# Supplementary note: side-chain changes in a three-helix minibinder against a Spy/CpxP family chaperone

The surface covered by the binder is mostly helical, rich in methionine and aromatic side chains, and is joined by a flexible loop of glycine and methionine. It belongs to a Spy/CpxP family protein refolding chaperone from an unclassified *Cupriavidus*; the sequence used may be one domain of it. Structures and outcomes alike are computed, resting on how a model rates each interface, and nothing here has been measured.

Target sequence: MGPDMMGGGMGPGMMGGYGEGHGMGMGAQHWARIPGMNLSDEQRAKINRIADDTRKAHCTTVGAMMDQQARLRDLYGAQKPDEAAIDDTYKTIGKLRSQMYDSTVDAHKRMEAVLTKEQQDVLHRYWR

Starting binder sequence: SKREIAEELIKQSIEEAKKKGDPERLKIAKGYRFIVDSSEGMSEEARERIYDAAIFYFTFIPP

The predicted pose of the binder on its target:
Amino acid sequence: MGPDMMGGGMGPGMMGGYGEGHGMGMGAQHWARIPGMNLSDEQRAKINRIADDTRKAHCTTVGAMMDQQARLRDLYGAQKPDEAAIDDTYKTIGKLRSQMYDSTVDAHKRMEAVLTKEQQDVLHRYWR
Amino acid sequence: SKREIAEELIKQSIEEAKKKGDPERLKIAKGYRFIVDSSEGMSEEARERIYDAAIFYFTFIPP
Repeated sequence: MGPDMMGGGMGPGMMGGYGEGHGMGMGAQHWARIPGMNLSDEQRAKINRIADDTRKAHCTTVGAMMDQQARLRDLYGAQKPDEAAIDDTYKTIGKLRSQMYDSTVDAHKRMEAVLTKEQQDVLHRYWR
Repeated sequence: SKREIAEELIKQSIEEAKKKGDPERLKIAKGYRFIVDSSEGMSEEARERIYDAAIFYFTFIPP
């Protein structure tokens, strides 16, 4: 527990993990808190727009994932196993997981592209 | 660990969504709960991708 309370970057640049209260949906403010970032209002708006777009896409993808969860429960609850349908359901779940990962990678790349080179250097030193 | 951080963020997100009565946020957080739970038999690479996605989402994406 204690070490995790200090929070920190959790991966190769994709993880902007920062201090306590991580990940409660701060958008551009998550980076703006880093000393030296000096985000402009225009940069904040661009980053927040990317975040809004990502939220919308994620809601759709998660909805599809929940449908697959329900289908899997129904298939396992059936008297006769339908192995082909179960396999198809797992394949679809795998595709949806990949879509979610690809979406987050794309969002992160687009957000970093809003930053100047100097800001990118600040970000990467802060959360190596 | 990434797993521990993702687990905590998912848990916090569920609790906050219930507290605020935000059904869309609750749906997404429960979706990530399901994805993490269903990943137990997967490779470490695949599980790491799931954790990365959850951490990014709940860190950067507002409800």

In the starting model, binder helix 2 lies along the target's central helices. Binder Tyr32 hydrogen-bonds to target His58, Phe34 packs on Met65, Gln69 and Ile93, and Glu24 forms a salt bridge with Arg55. Binder helix 3 brings Phe56 against Thr104, Ala107, His108 and Met111, and Phe60 against His30, Trp31 and Met111. Helix 1 touches mainly Met10 and Met24.

Each design below is built on the current lead, which is replaced only when a design ranks better.

## Y32H

Binder Tyr32, in helix 2, hydrogen-bonds to target His58 and packs on His58 and Met100. The change to histidine keeps an aromatic ring but removes the phenol. The calculation strongly disfavors it, and the starting design remains the current lead. The model gives no trustworthy placement for His32, so its contacts cannot be read. Losing the tyrosine hydroxyl is a plausible cause.

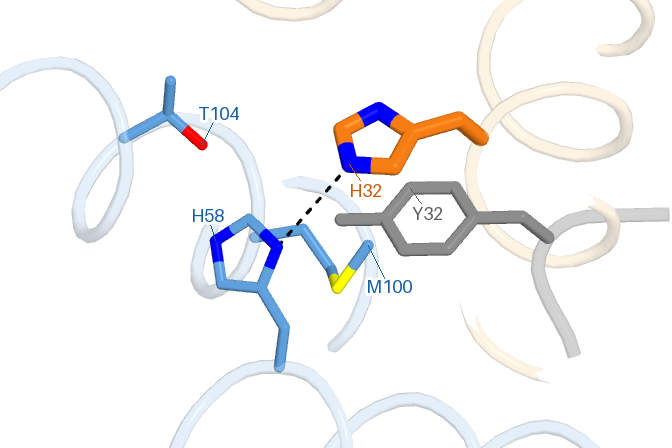
Y32H near target His58, Met100 and Thr104, with the old side chain gray, the new one orange and target residues blue. Dashes in these pictures mark polar contacts in a single prediction; the discussion ignores those that don't recur across predictions.

## K2L + L9Y + S13L + F34N

Three changes fall in helix 1: Lys2 packs on target Met10, Leu9 has no steady contact, and Ser13 only grazes Met24. The fourth replaces Phe34 of helix 2, which packs on Met65, Gln69 and Ile93. Predicted affinity decreases greatly, and the lead stands. No reliable pose emerges. Polar Asn34 seems poorly suited to a largely nonpolar site, but the four effects cannot be separated.

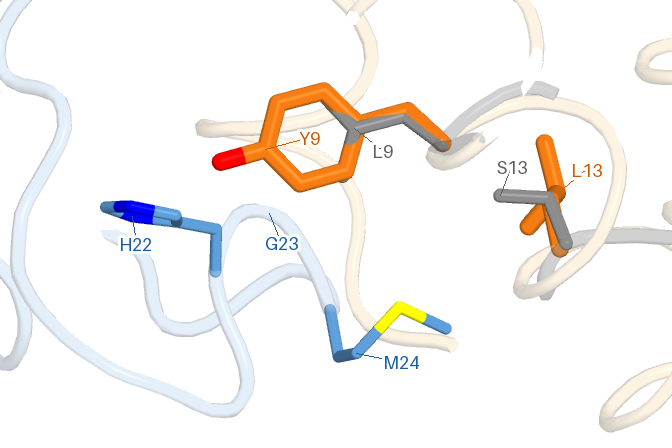
L9Y and S13L, laid onto the earlier design's pose, near target His22, Gly23 and Met24.

## Y32T

Here Tyr32, with its hydrogen bond to target His58 and its packing on Met100, becomes threonine, which keeps a hydroxyl but has no ring. This design ranks far worse than the current lead, which is retained. Again the model offers no dependable pose. Together with Y32H, the result suggests that the ring and the hydroxyl are both needed.

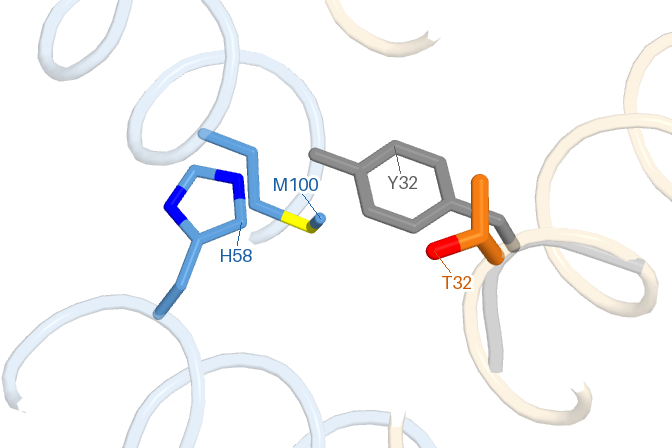
Y32T, laid onto the earlier design's pose, near target His58 and Met100.

## S13A

Ser13 sits in helix 1, at the margin of target Met24. Alanine removes its hydroxyl. Predicted binding is improved, and S13A is carried forward in the new lead. Ala13 makes the same slight contact with Met24, so contacts do not explain the gain; alanine's preference for helices may contribute.

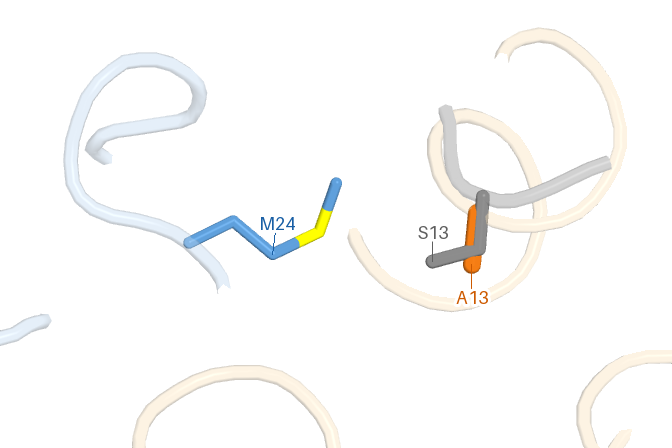
S13A near target Met24.

## R49L

Binder Arg49, in helix 3, packs on target Tyr101. Leucine is shorter and uncharged. The change is expected to reduce affinity sharply, so the S13A design stays in the lead. No credible pose is available for Leu49. The loss of a long, positively charged side chain beside Tyr101 may be responsible.

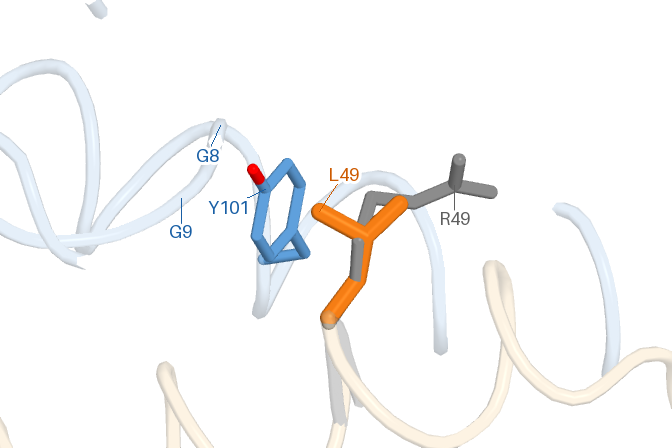
R49L, laid onto the earlier design's pose, near target Gly8, Gly9 and Tyr101.

## I5L + F34T + I55T + P63L

In the current lead, Ile5 of helix 1 and Ile55 of helix 3 both pack on target Tyr18. Phe34 packs on Met65, Gln69 and Ile93, while Pro63, near the C-terminus, lightly touches Gly25 and Arg55. The combination ranks far worse, and the lead does not change.

The binder shifts. Leu5 now packs on His22 and Leu63 on Met24, but Thr34 only grazes Arg97 and Thr55 only grazes His22. Two larger nonpolar side chains have become small and polar, a likely but unisolated cause.

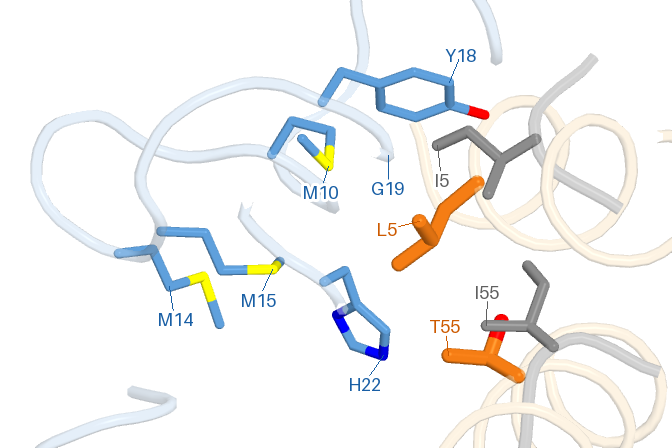
I5L and I55T near target Met10, Met14, Met15, Tyr18, Gly19 and His22.

## F56Y

Phe56, in helix 3, packs on target Met10, Met14, Thr104, Ala107, His108 and Met111. Tyrosine adds a single hydroxyl. Even so, predicted binding is greatly reduced, and the lead is kept. In a shifted pose, Tyr56 packs on Thr104 alone, and binder Thr59 loses its backbone pairing with Gly25. The added polar group probably fits poorly among methionines.

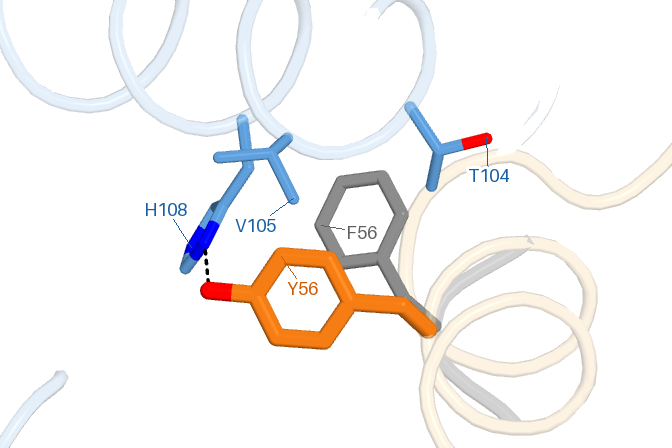
F56Y near target Thr104, Val105 and His108, with the old binder laid onto the new pose.

## K27L

Lys27, in helix 2, packs on target Val62. Leucine replaces its charged chain with a nonpolar one. The calculation favors this change, and K27L joins S13A in the new lead. Leu27 still packs on Val62. Elsewhere, Phe34 gains Met66 and Phe60 gains Trp127, while Phe56 loses Met111. A nonpolar side chain is probably the better match for valine.

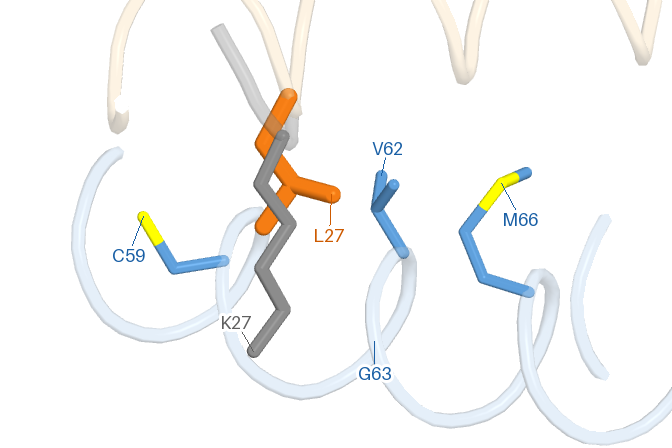
K27L near target Cys59, Val62, Gly63 and Met66.

## E24D + Y32W + F34M + F58H

Three changes lie in helix 2: Glu24 forms a salt bridge with target Arg55 and packs on Cys59, Tyr32 hydrogen-bonds to His58, and Phe34 packs on Met65, Met66, Gln69 and Ile93. In helix 3, Phe58 pairs with Gly25 through its backbone. Together the changes rank far worse, leaving the lead as it was.

The pose moves: Asp24 packs on Val62, Trp32 on Tyr101 and Thr104, and Met34 on Arg97, while His58 of the binder has no steady contact. Tryptophan lacks tyrosine's hydroxyl, though no single change can be blamed.

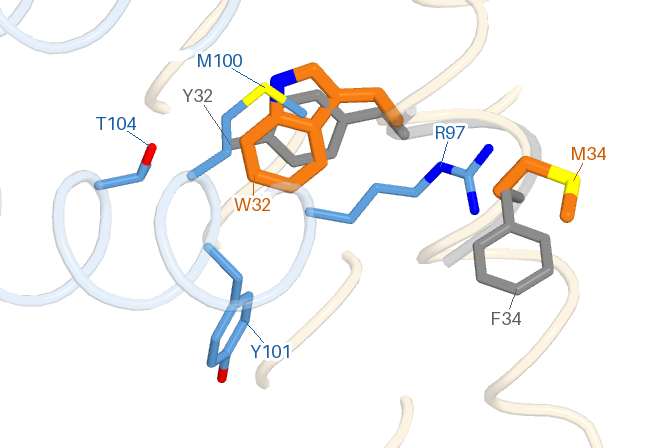
Y32W and F34M near target Arg97, Met100, Tyr101 and Thr104, with the old binder laid onto the new pose.

## F34Y + F60Y + I61M + P63R

Phe34 packs on target Met65, Met66, Gln69 and Ile93. Phe60 packs on His30, Trp31 and Trp127 and pairs with Gly27 through its backbone. Ile61 packs on Ala51, Thr54 and Arg55, and Pro63 lightly touches Met26 and Arg55. A large drop in affinity is predicted, and the lead holds.

After a shift, Tyr34 loses Met66, Tyr60 keeps only Trp127, and Met61 packs on Thr54, Ala107 and Met111. Arg63 makes slight contacts, including one with Arg55, where like charges would repel. The individual contributions remain unknown.

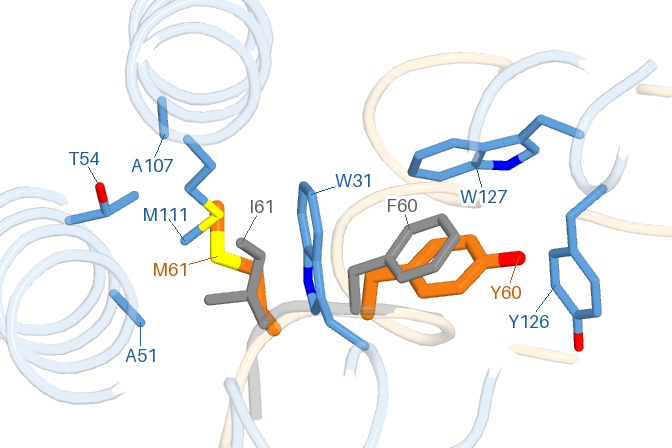
F60Y and I61M near target Trp31, Ala51, Thr54, Ala107, Met111, Tyr126 and Trp127, with the old binder laid onto the new pose.

## I35L + M42L + A46E + P62S

Ile35, in helix 2, packs on target Met65, Arg97 and Met100, and Met42, in a loop, packs on Arg97. Ala46 has no steady contact, while Pro62 pairs with Met26 through its backbone. Predicted affinity increases, and all four changes enter the new lead.

Leu35 and Leu42 keep their predecessors' contacts, and Glu46 still touches nothing steadily. Ser62 pairs with both Met26 and Gly27. Phe60 gains Tyr126 and a hydrogen bond from its backbone to Trp31. The extra backbone pairing at Ser62 may help, but the gain cannot be assigned to one change.

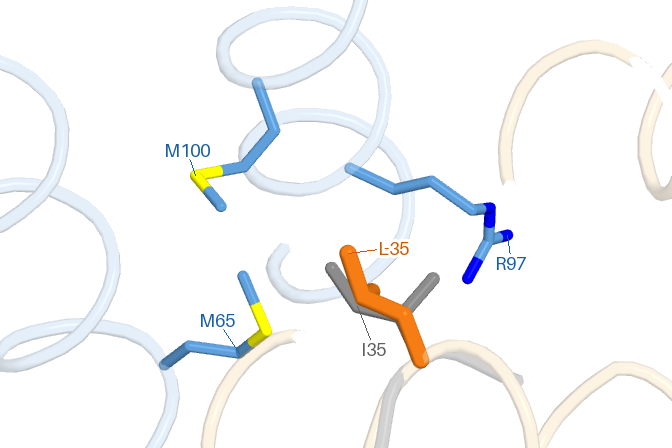
I35L near target Met65, Arg97 and Met100.

## P63D

Pro63, near the C-terminus, now packs on target Arg55. Aspartate introduces a negative charge. Predicted binding is essentially unchanged, so the lead is retained. Asp63 lightly touches Met24, Gly25, Met26 and Gly27 instead of Arg55. This exposed end appears tolerant of the swap.

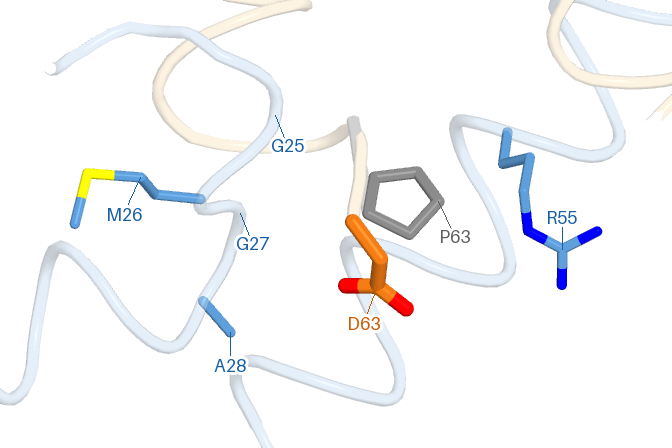
P63D near target Gly25, Met26, Gly27, Ala28 and Arg55.

## R49K

Arg49 packs on target Tyr101, and lysine preserves its positive charge. The design ranks about level with the current lead and is not carried forward. Lys49 also packs on Tyr101. Set against R49L, this suggests that a long, positively charged side chain is what matters here.

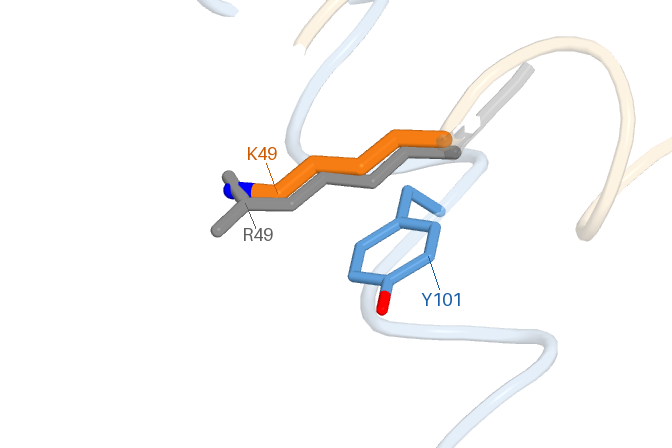
R49K near target Tyr101.

## E24D

Glu24 packs on target Arg55 and Cys59 and forms a salt bridge with Arg55. Aspartate is shorter by one carbon. The calculation finds no real difference, and the lead keeps Glu24. Asp24 retains the salt bridge and the packing on Cys59, consistent with the negative charge being the useful feature.

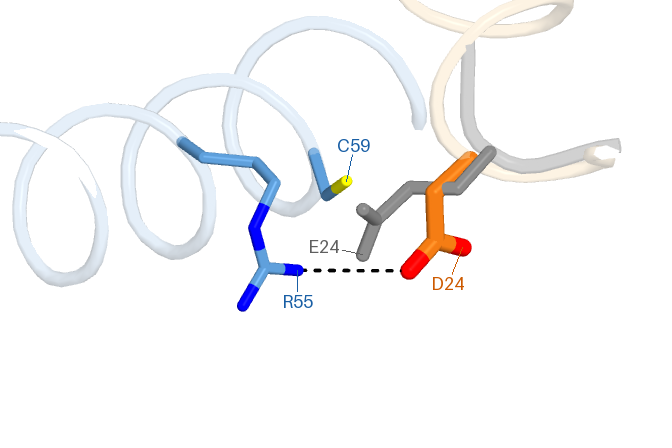
E24D near target Arg55 and Cys59.

## E24Q + I50P + F60R + P63N

Glu24 forms the salt bridge with target Arg55. Ile50, in helix 3, packs on Arg97, and Pro63 packs on Arg55. Phe60 packs on His30, Trp31, Ile34, Tyr126 and Trp127. This combination is strongly disfavored, and the lead survives.

Gln24 retains only a hydrogen bond to Arg55, and Pro50 moves to Tyr101. Arg60 packs on His108 and Trp127, while Asn63 hydrogen-bonds to target Asp52. Proline commonly disrupts helices, which may explain part of the shift, but the changes are not separated.

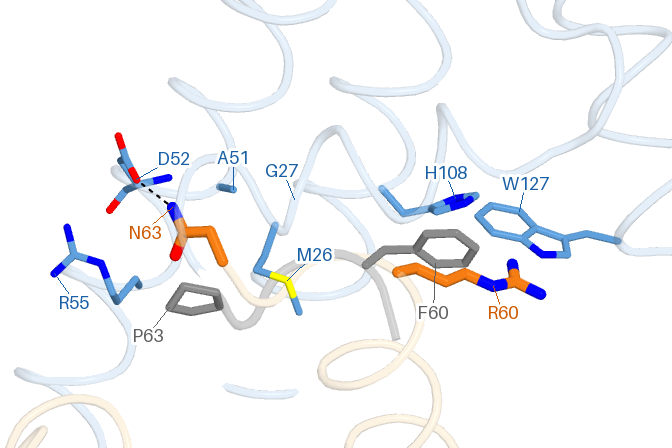
F60R and P63N near target Met26, Gly27, Ala51, Asp52, Arg55, His108 and Trp127.

## I5E + F34M + R49K + F60L

Ile5 barely reaches target Met14. Phe34 packs on Met65, Met66, Gln69 and Ile93, Arg49 on Tyr101, and Phe60 on His30, Trp31, Ile34, Tyr126 and Trp127. The design ranks worse, a plain rather than large loss, and the lead is unchanged.

Glu5 has no steady contact, Met34 loses Ile93, and Leu60 keeps only Trp31 and Trp127. Lys49 still packs on Tyr101. Smaller, non-aromatic Leu60 probably fills its site less well, although its share of the loss is unknown.

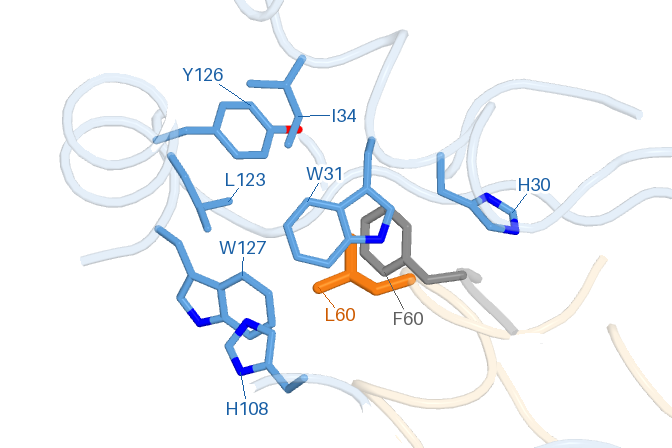
F60L near target His30, Trp31, Ile34, His108, Leu123, Tyr126 and Trp127.

## I5E + L27F + G31M + F60M

Ile5 again only skims target Met14. Leu27 packs on Val62, Gly31 lightly touches Val62, Met65 and Met66, and Phe60 occupies its aromatic site around Trp31 and Trp127. Affinity is expected to fall greatly, and the lead remains in place.

Phe27 barely meets Val62, whereas Met31 packs on Thr61, Val62, Met65 and Met100. Met60 loses Ile34, Tyr126 and Trp127. Bulk added at Gly31 may push the helix out of register, but this too is a joint result.

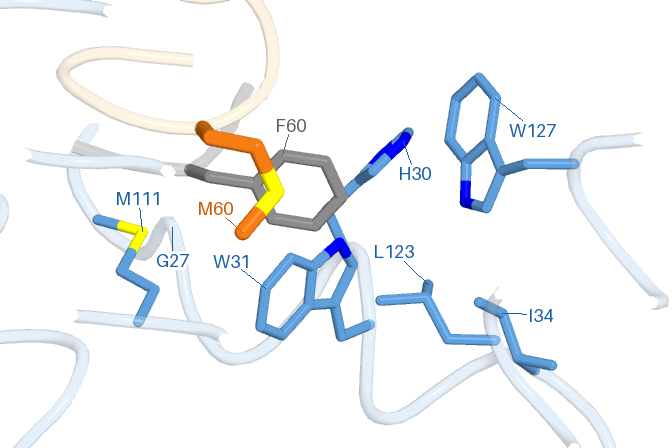
F60M near target Gly27, His30, Trp31, Ile34, Met111, Leu123 and Trp127.

## The overall best design

The best design carries S13A, K27L, I35L, M42L, A46E and P62S, and ranks far better than the start by prediction.

Final binder sequence: SKREIAEELIKQAIEEAKKKGDPERLLIAKGYRFLVDSSEGLSEEERERIYDAAIFYFTFISP

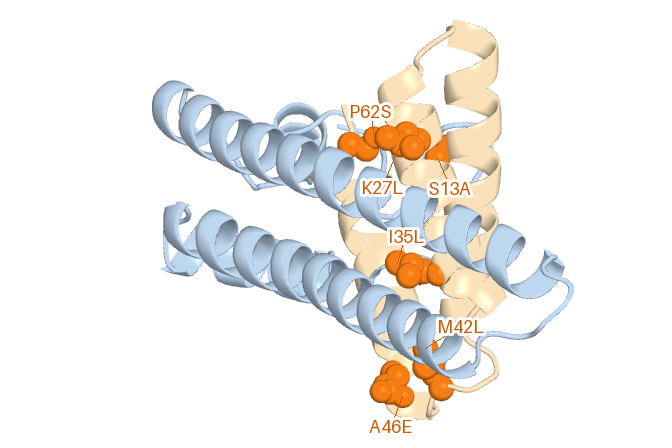
The whole final complex, target pale blue and binder pale orange, with side chains that differ from the start as orange spheres.

## What this target wants from a binder

The predictions favor tyrosine at binder position 32, facing target His58 and Met100: neither histidine nor threonine replaces it. They favor phenylalanine at 56, where even one added hydroxyl is costly. Position 49 wants a long, positively charged side chain beside Tyr101, and position 24 a negative charge facing Arg55, supplied equally well by glutamate or aspartate.

At position 27, leucine is preferred to lysine against Val62. Alanine is preferred to serine at 13, for reasons the contacts do not show. Leucines at 35 and 42 and serine at 62 belong to a favorable set whose members were never tested alone.

Phe34 and Phe60 fill broad nonpolar and aromatic sites. Every design that replaces either one ranks worse, but always alongside other changes, so keeping them is prudent rather than proven. The same caution applies to proline within helix 3 and to bulk at Gly31. Position 63 tolerates aspartate and looks like a freer place to vary.